Mutations in a minibinder against 3-dehydroquinate dehydratase

The target is a bacterial 3-dehydroquinate dehydratase. The site comprises its N-terminal segment, including a short strand, together with a nearby loop and the C-terminal helix. Every structure and binding effect described here comes from computation, not experiment.

Target sequence: MSKVHLNPKIQVIHGPNLNLLGTRDPSVYGTMTLNGINERLVVLAKENRAELRAFQSNVEGEIINAIHAATGWADGIIINPGAFGVYAYAIADALAGTGLPAIEVQISNVQAREEWRSRSVLSPVIVGYIGGLGWHGYILAVQGLLAVIEQRIGSALIA

Starting binder, 70 residues: MAKIEFIMDEEDVEDLRRAVQRALGEIVEILSAQGNSLIVETEDELEEAVVAATRVLLHEVRRERRRRRR

Backbone model:
Amino acid sequence: MSKVHLNPKIQVIHGPNLNLLGTRDPSVYGTMTLNGINERLVVLAKENRAELRAFQSNVEGEIINAIHAATGWADGIIINPGAFGVYAYAIADALAGTGLPAIEVQISNVQAREEWRSRSVLSPVIVGYIGGLGWHGYILAVQGLLAVIEQRIGSALIA
Amino acid sequence: MAKIEFIMDEEDVEDLRRAVQRALGEIVEILSAQGNSLIVETEDELEEAVVAATRVLLHEVRRERRRRRR
């Protein structure tokens, strides 16, 4: 017997060094910890009749494997690739291969930092990008992703 | 025959049961509708289509409920 969960499911993926949020460089990233962010996202998802899982890794291959695993569970992905967004084309390929909508989040405004940070290799495969709004960017990404998922359902109704 | 258990919020189960019966009643049999679960049975070949159609129906049920509450 097949079991189908009809509430939207969101996989959040945090890239390298994000495990240190709230403990390093509070003048740059504030005092909110990664666990604090994840807890708020789970509550927000539940309030919107959704499930949310979070995963963090400093290892590119583990992020790729988490993206692969999301295809069996999630309806959408939120990813903060950290510095991997500059060069990790394999992550972009993994996202494209899922067929899932993905929103990229960056805590800082990477466009206002070193020029080499300004280009994301994920841009061709994501549906949206939120940068420079601190940890609140994750809140906005959950809300945006839920809207994208609902819009896809609405488009199927018209077709 | 394929049996499919749909898991959702309890408030949606009866509305979805009615929508499924109305829209898909010629190709599904509703086996159970209680708690947070709706269980249906259909031909193996139709399983994917029934899942896709049921997602659409739940969206309609929730959209209609939002209209009534405004």

In the starting model, the binder's first strand pairs with the target's N-terminal segment through backbone hydrogen bonds from binder K3, E5 and I7 to target S2, V4 and L6. The binder's second helix lies across target V4 and L6 and reaches E150, I153 and L157 in the target helix. Binder D9 and E11 form salt bridges with target R49, which also has binder R62, R65 and R69 nearby. Each round mutates the working design, the best-ranked binder so far, and is compared with it. Mutated positions always belong to the binder.

1. Mutating I to A at position 7 and V to M at position 51 gives a design that ranks worse and is dropped. In the first strand, I7 contacts target K3 and H5, while V51 in the second helix rests on target V4. The variant cannot be placed reliably on the target. Alanine may weaken the strand and methionine may crowd it, but their effects cannot be separated.

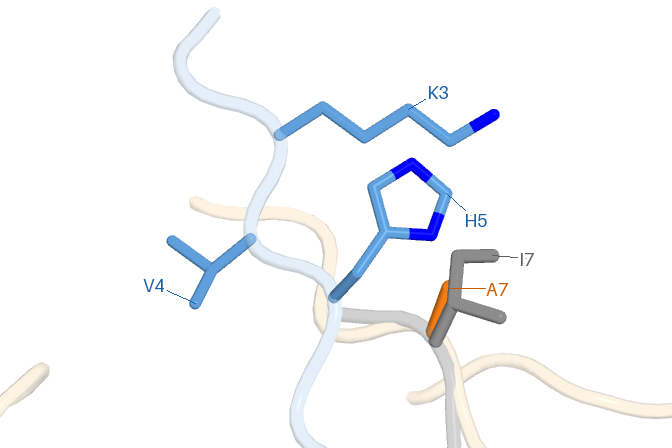
I to A at position 7 beside target K3, V4 and H5, with old side chains gray, new ones orange and target residues blue. Here and below, any dashes link polar atoms that lie close in one sampled model; only those that persist from model to model count as bonds in the text.

2. With H to V at position 59, predicted affinity is much higher, and this variant becomes the working design. Both side chains project from the second helix toward target E150 and I153. Because the partners are unchanged, the gain probably reflects fit: compact, nonpolar valine may suit I153 and the aliphatic part of E150 better than a polar ring does.

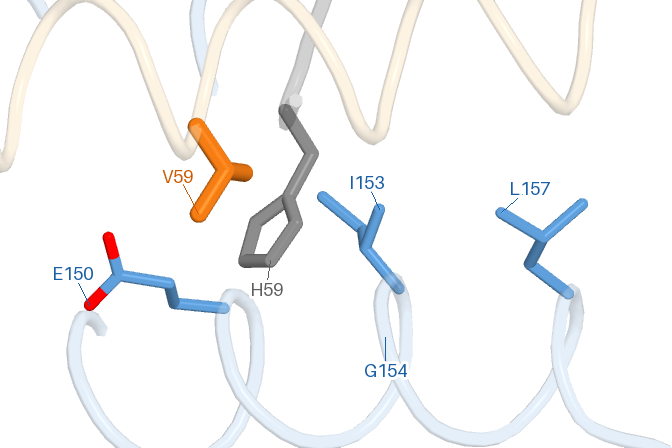
H to V at position 59, with target E150, I153, G154 and L157.

3. The mutation V to Y at position 59 is predicted to be strongly deleterious, so valine stays. Tyrosine keeps E150 and I153 and also reaches target G154, but binder V56 loses its contact with I153. The large ring may hold the two helices apart, consistent with the earlier preference for valine over histidine.

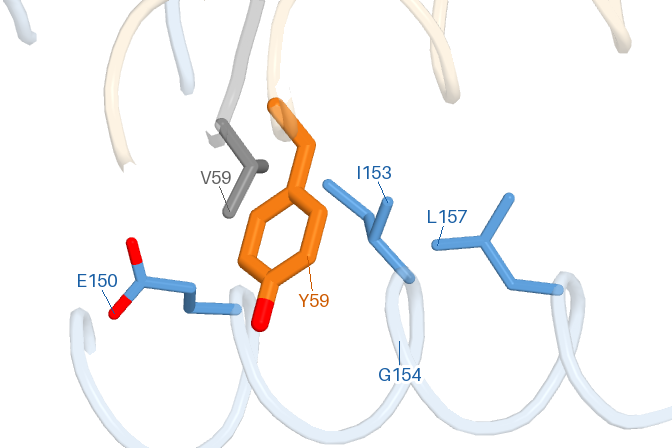
V to Y at position 59, with target E150, I153, G154 and L157.

4. A variant with E to R at position 5 and E to M at position 47 is expected to be a weaker binder and is set aside. In the first strand, R5 preserves the contact with target M1 and the backbone bonds to S2 and V4. In the second helix, M47 only grazes target S2, to which glutamate formed a hydrogen bond. That loss is a plausible cause, although replacing two acids also shifts the binder's charge.

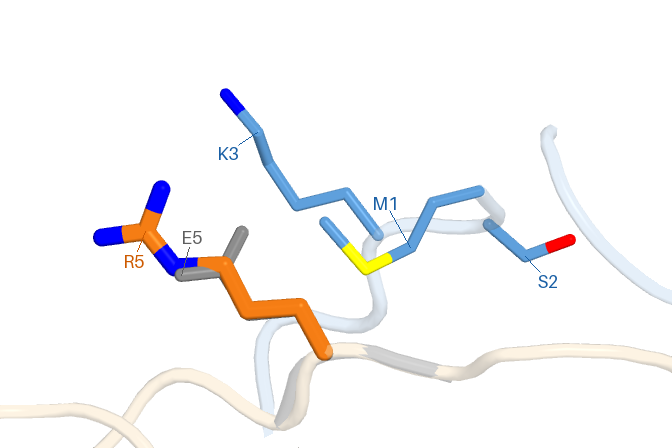
E to R at position 5, with target M1, S2 and K3 and the old binder superposed on the new pose.

5. Changing I to M at position 4 is predicted to be neutral and is not adopted. This first-strand isoleucine only brushes target M1, S2 and V4, and methionine makes similarly faint contact with M1 and S2. Binder I39 gains contact with target M1, without evident benefit.

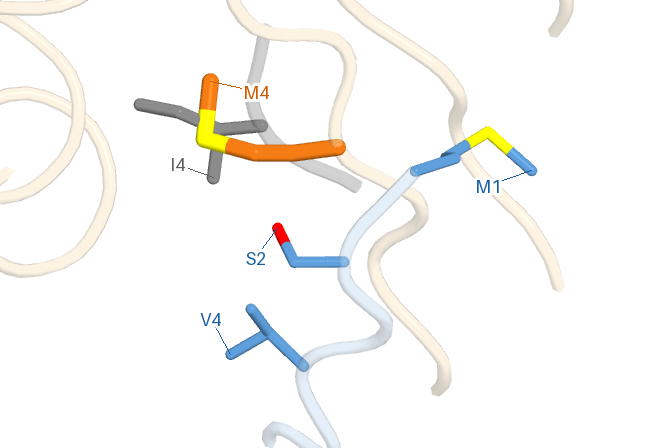
I to M at position 4, with target M1, S2 and V4.

6. Predicted affinity is higher with D to S at position 9 and R to A at position 65, and both mutations enter the working design. In the loop after the first strand, serine retains aspartate's hydrogen bond to target N7 and its contact with R49. In the second helix, A65 makes no persistent target contact, but the change removes a positive charge near R49. Reduced repulsion could explain the gain, though neither mutation is tested alone.

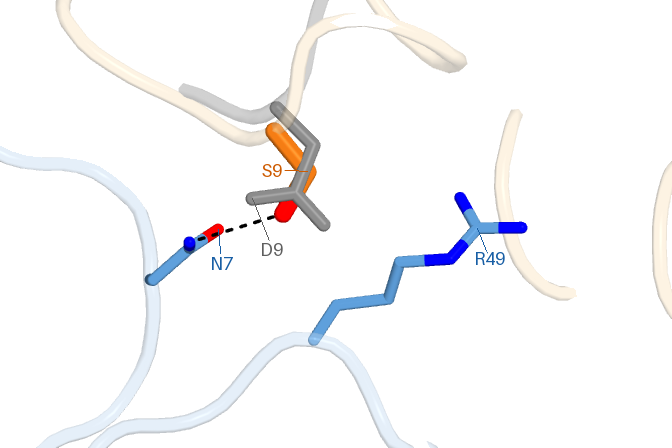
D to S at position 9, with target N7 and R49.

7. The combination of A to Y at position 49 and L to A at position 58 ranks much worse and is discarded. Both lie in the second helix, where binder A49 has no lasting target contact and L58 rests against target L6. The variant's binding mode is uncertain, so it does not show whether added bulk, lost packing or both are responsible.

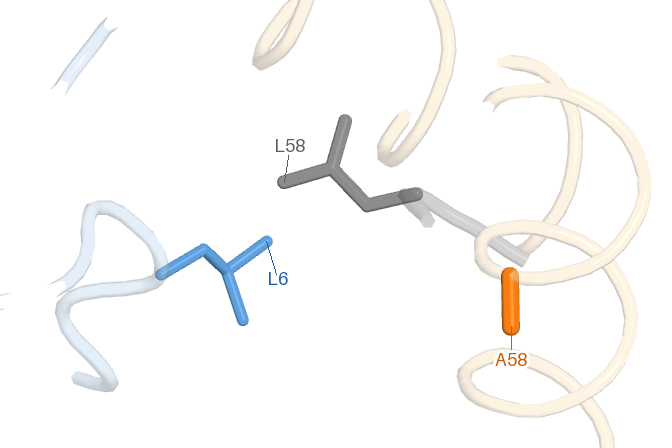
L to A at position 58, with target L6 and the variant superposed on the earlier design's pose.

8. With L to F at position 16, in the first helix, predicted affinity is lower, and leucine is retained. Phenylalanine turns a marginal contact with target L6 into a full one, and binder D12, I39 and R62 also gain contacts. However, binder R55 leaves target L6 and V56 leaves I153. The ring may displace the second helix, illustrating that added contacts need not improve overall fit.

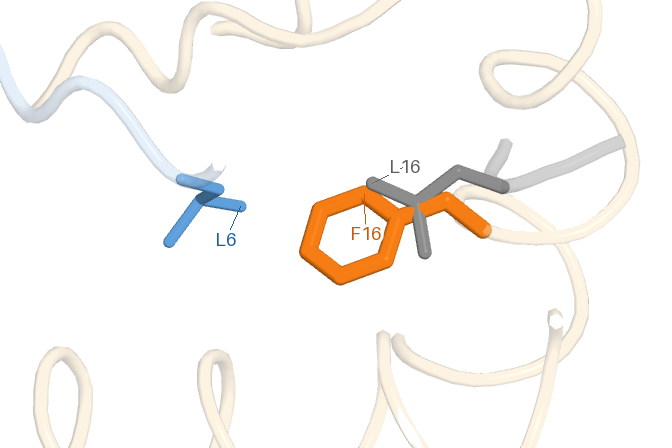
L to F at position 16, with target L6.

9. The mutation Q to E at position 34 leaves the ranking essentially unchanged and is not carried forward. Neither side chain at this second-strand position engages the target, so the added negative charge has no apparent partner.

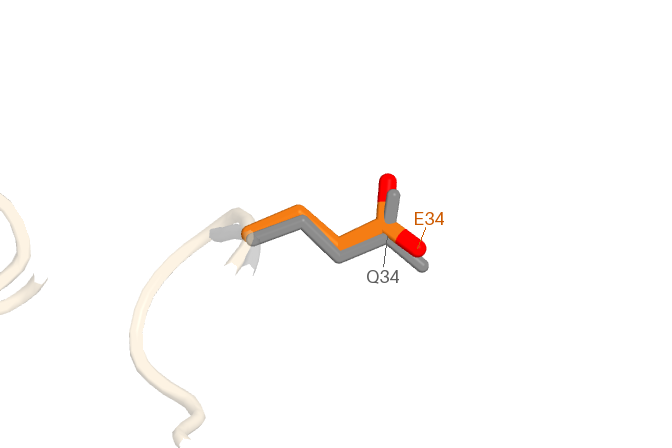
Q to E at position 34, with no target residue near enough to draw.

10. Together, A to Y at position 49 and R to A at position 69 are predicted to be neutral, and neither is kept. Y49 skims target L157, A69 removes another positive charge near target R49, and binder D12 gains contact with that arginine. Tyrosine is thus tolerated in this context. Removing like charge brings no net gain here, although the two effects could cancel.

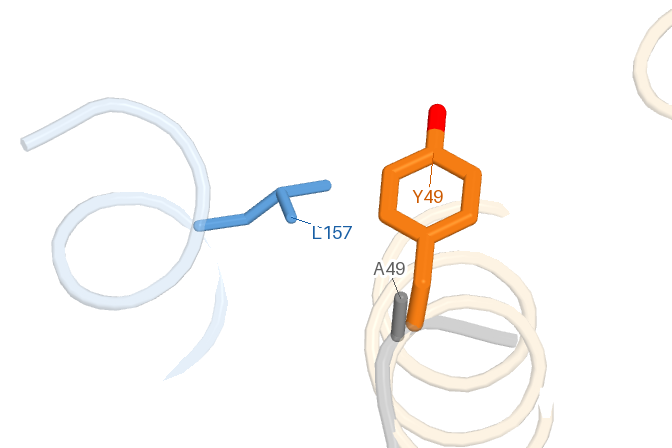
A to Y at position 49, with target L157.

11. A design with L to A at position 58 and R to K at position 63 ranks about level with the working design, which stands. A58 still contacts target L6, whereas K63 hardly reaches target E150 and loses arginine's salt bridge. Binder R55 leaves L6, and R62 loses both its hydrogen bond to N7 and its proximity to target R49. New contacts from binder S9, D12 and I39 may compensate.

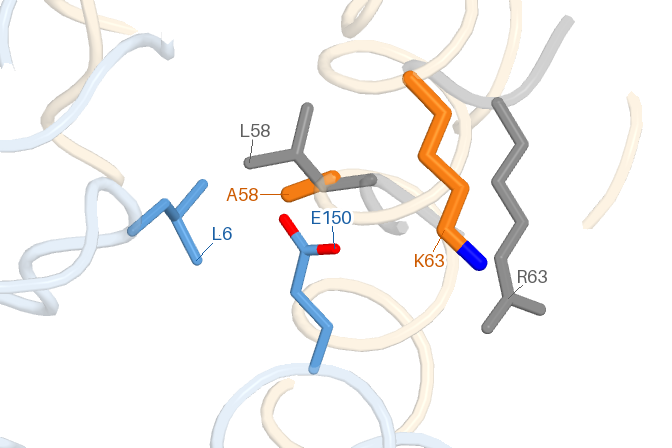
R to K at position 63 and L to A at position 58, with target L6 and E150.

12. Alone, L to A at position 58 has little effect on predicted affinity and is not adopted. Alanine stays against target L6. Binder R55 and V56 lose contacts, but S9 gains a backbone hydrogen bond to N7, D12 meets R49, and R62 exchanges its bond to N7 for one to the L6 backbone. Since each mutation of round 7 is tolerated elsewhere, that result may arise from their combination.

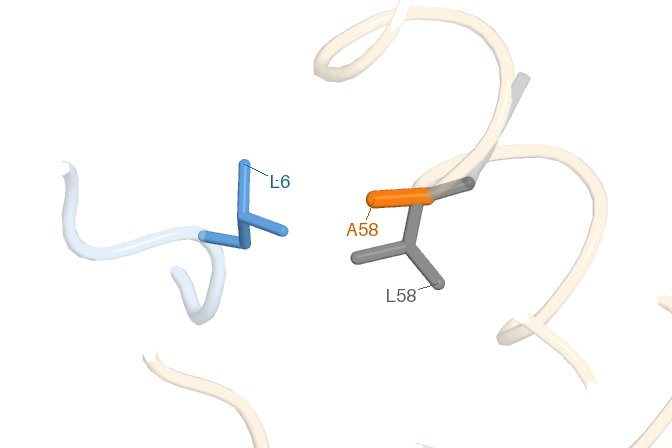
L to A at position 58, with target L6.

13. The pair I to F at position 39 and A to D at position 53 is predicted to be neutral and is left out. In the third strand, F39 contacts target M1 more fully than isoleucine does, while D53 in the second helix loses alanine's faint contact with L157. Binder E5 and D12 gain contacts with target K3 and R49, respectively. These changes may be minor or may offset each other.

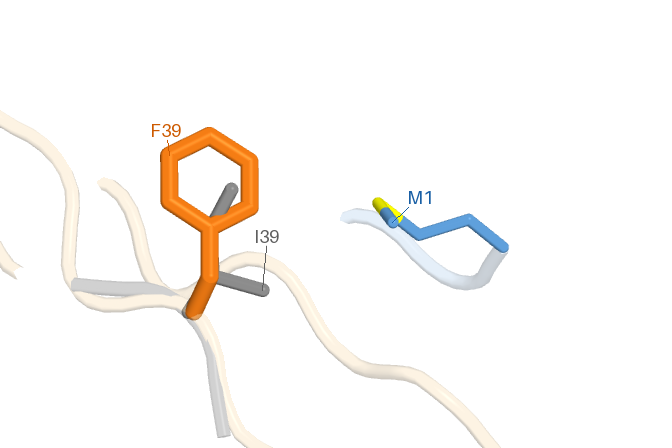
I to F at position 39, with target M1.

14. Predicted affinity is about the same with N to D at position 36, so the working design is unchanged. This loop position makes no sustained target contact with either side chain, which probably explains its indifference to charge.

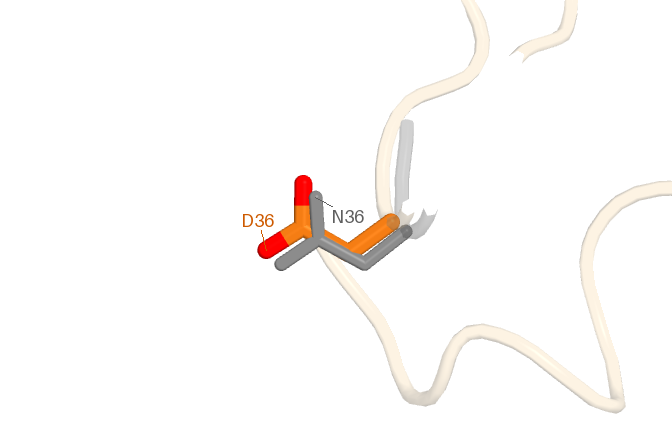
N to D at position 36, with no target residue within drawing range.

15. With S to A at position 9 and V to R at position 59, the design is expected to be a much weaker binder and is rejected. No dependable model of the complex emerges. Alanine lacks a hydroxyl for bonding to target N7, and arginine puts a long, charged chain where valine meets I153, albeit next to the acidic E150. Either mutation could contribute.

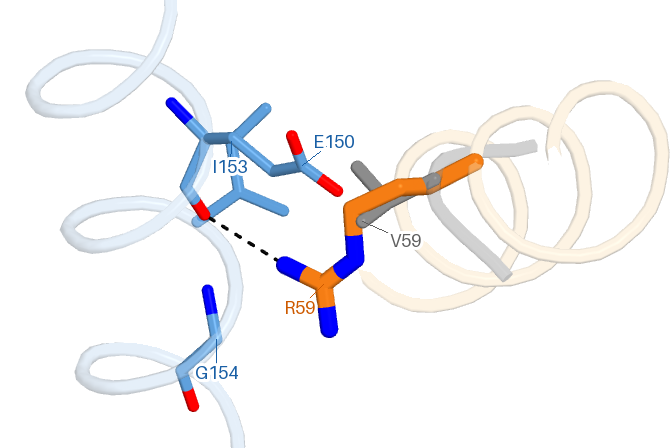
V to R at position 59, with target E150, I153 and G154.

16. Combining A to Y at position 49 with R to F at position 62 is predicted to be strongly deleterious, and neither is retained. Y49 now lies against target L157. F62, in the second helix, keeps contact with target R49 and removes a like charge, but cannot hydrogen bond to N7. That bond is lost harmlessly in rounds 11 and 12, so a poor fit of the ring in this polar region, perhaps compounded by Y49, is a likelier explanation.

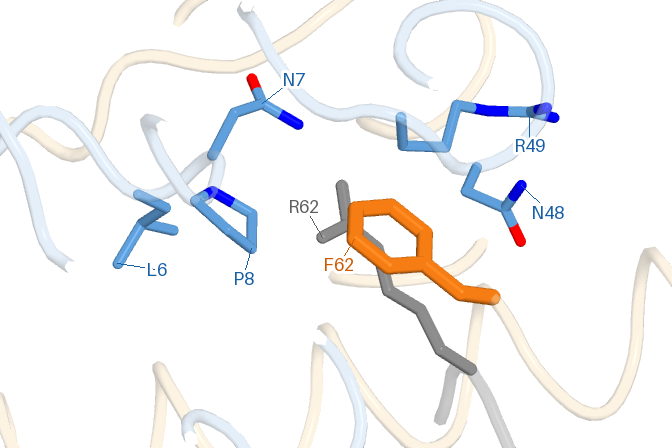
R to F at position 62, with target L6, N7, P8, N48 and R49.

17. The variant with A to G at position 53 ranks about the same and is not taken forward. Both residues make only glancing contact with target L157, and binder D12 gains contact with R49. As in round 13, this helix position appears peripheral.

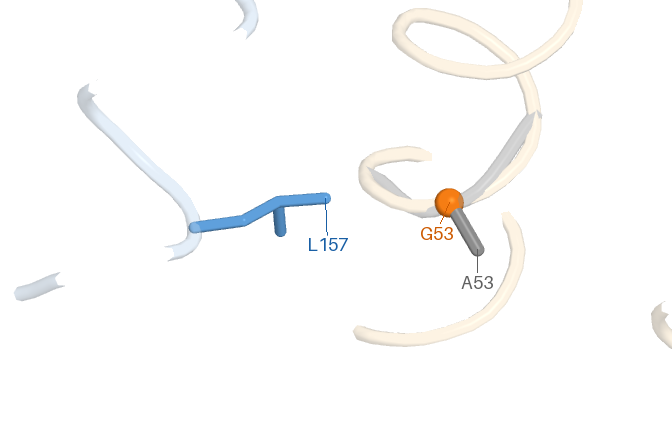
A to G at position 53, with target L157.

18. Predicted affinity is much lower with E to L at position 11 and V to A at position 59, and both are discarded. In the first helix, L11 still touches target R49 but forms no salt bridge. A59 keeps E150 but no longer reaches I153. Binder S9 also loses its bond to N7, while D12 gains contact with R49. Losses occur in separate parts of the site, so neither mutation can be singled out.

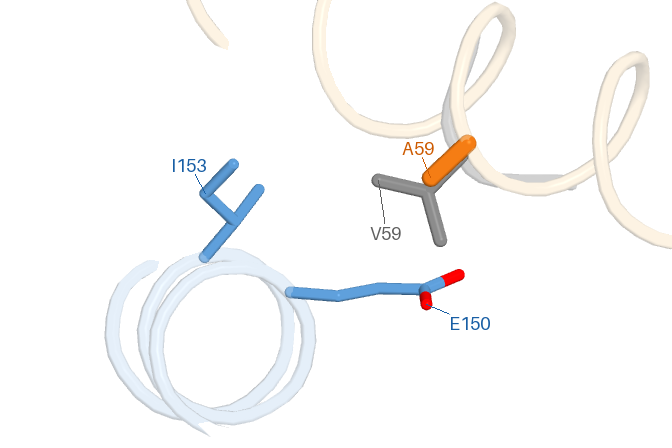
V to A at position 59, with target E150 and I153.

19. A design with T to D at position 54 and R to Q at position 55 ranks much worse and is dropped. In the second helix, T54 lightly touches target L6 and R55 lies against it. The variant has no well-defined placement on the target. An acid beside this leucine may be costly, particularly as the R55 contact is dispensable in rounds 11 and 12, but the cause is unresolved.

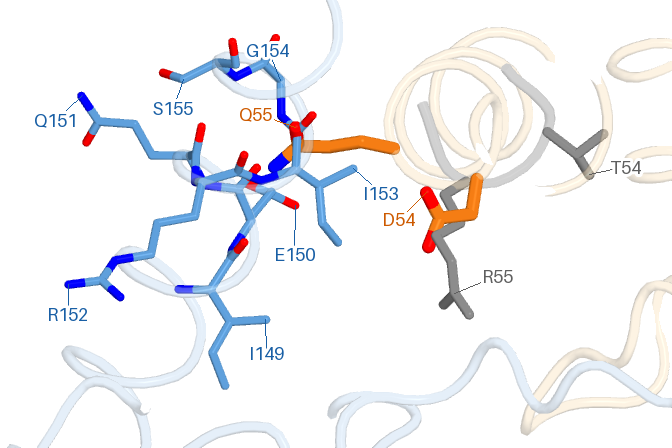
R to Q at position 55 and T to D at position 54, with target I149 through S155 and the variant superposed on the earlier design's pose.

The best design overall is that of round 6, carrying H to V at position 59, D to S at position 9 and R to A at position 65. It ranks much better than the start, and its interface is predicted with confidence.

Final sequence: MAKIEFIMSEEDVEDLRRAVQRALGEIVEILSAQGNSLIVETEDELEEAVVAATRVLLVEVRREARRRRR

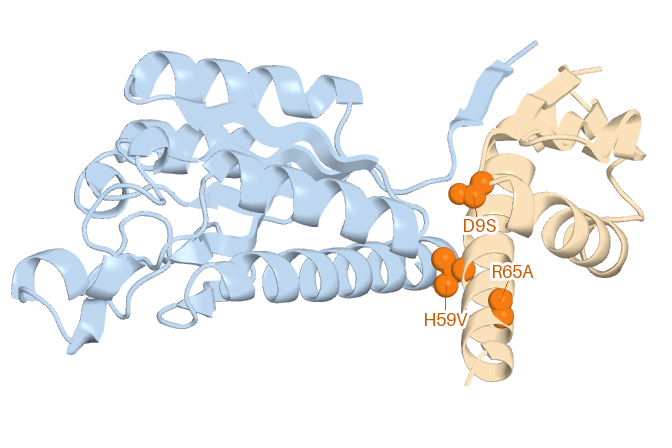
The final complex, with the target pale blue, the binder pale orange and side chains that differ from the start as orange spheres.

For this target, the predictions favor a binder strand paired with the backbone of S2, V4 and L6, supported by nonpolar residues such as binder F6, I7, M8 and V51, with E47 bonding to target S2. The clearest preference is at binder position 59, where a compact hydrophobic side chain meets target E150 and I153, alongside V56 against I153 and L157. Valine outranks histidine and tyrosine there, while alanine and arginine fare poorly in double mutants.

Around target N7 and R49, the favored arrangement has a small hydrogen-bonding residue at binder position 9, acids at 11 and 12, arginine at 62 and alanine at 65, although these preferences are not tested individually. Binder R63 and R66 form salt bridges with target E150, but lysine is tolerated at 63 when paired with A58. The predictions argue against aromatic rings at binder positions 16 and 59 and, less certainly, against a ring at 62, an acid at 54, or removal of the acids at 11 and 47. The substitutions tried at positions 4, 34, 36, 39 and 53 offer no net predicted gain.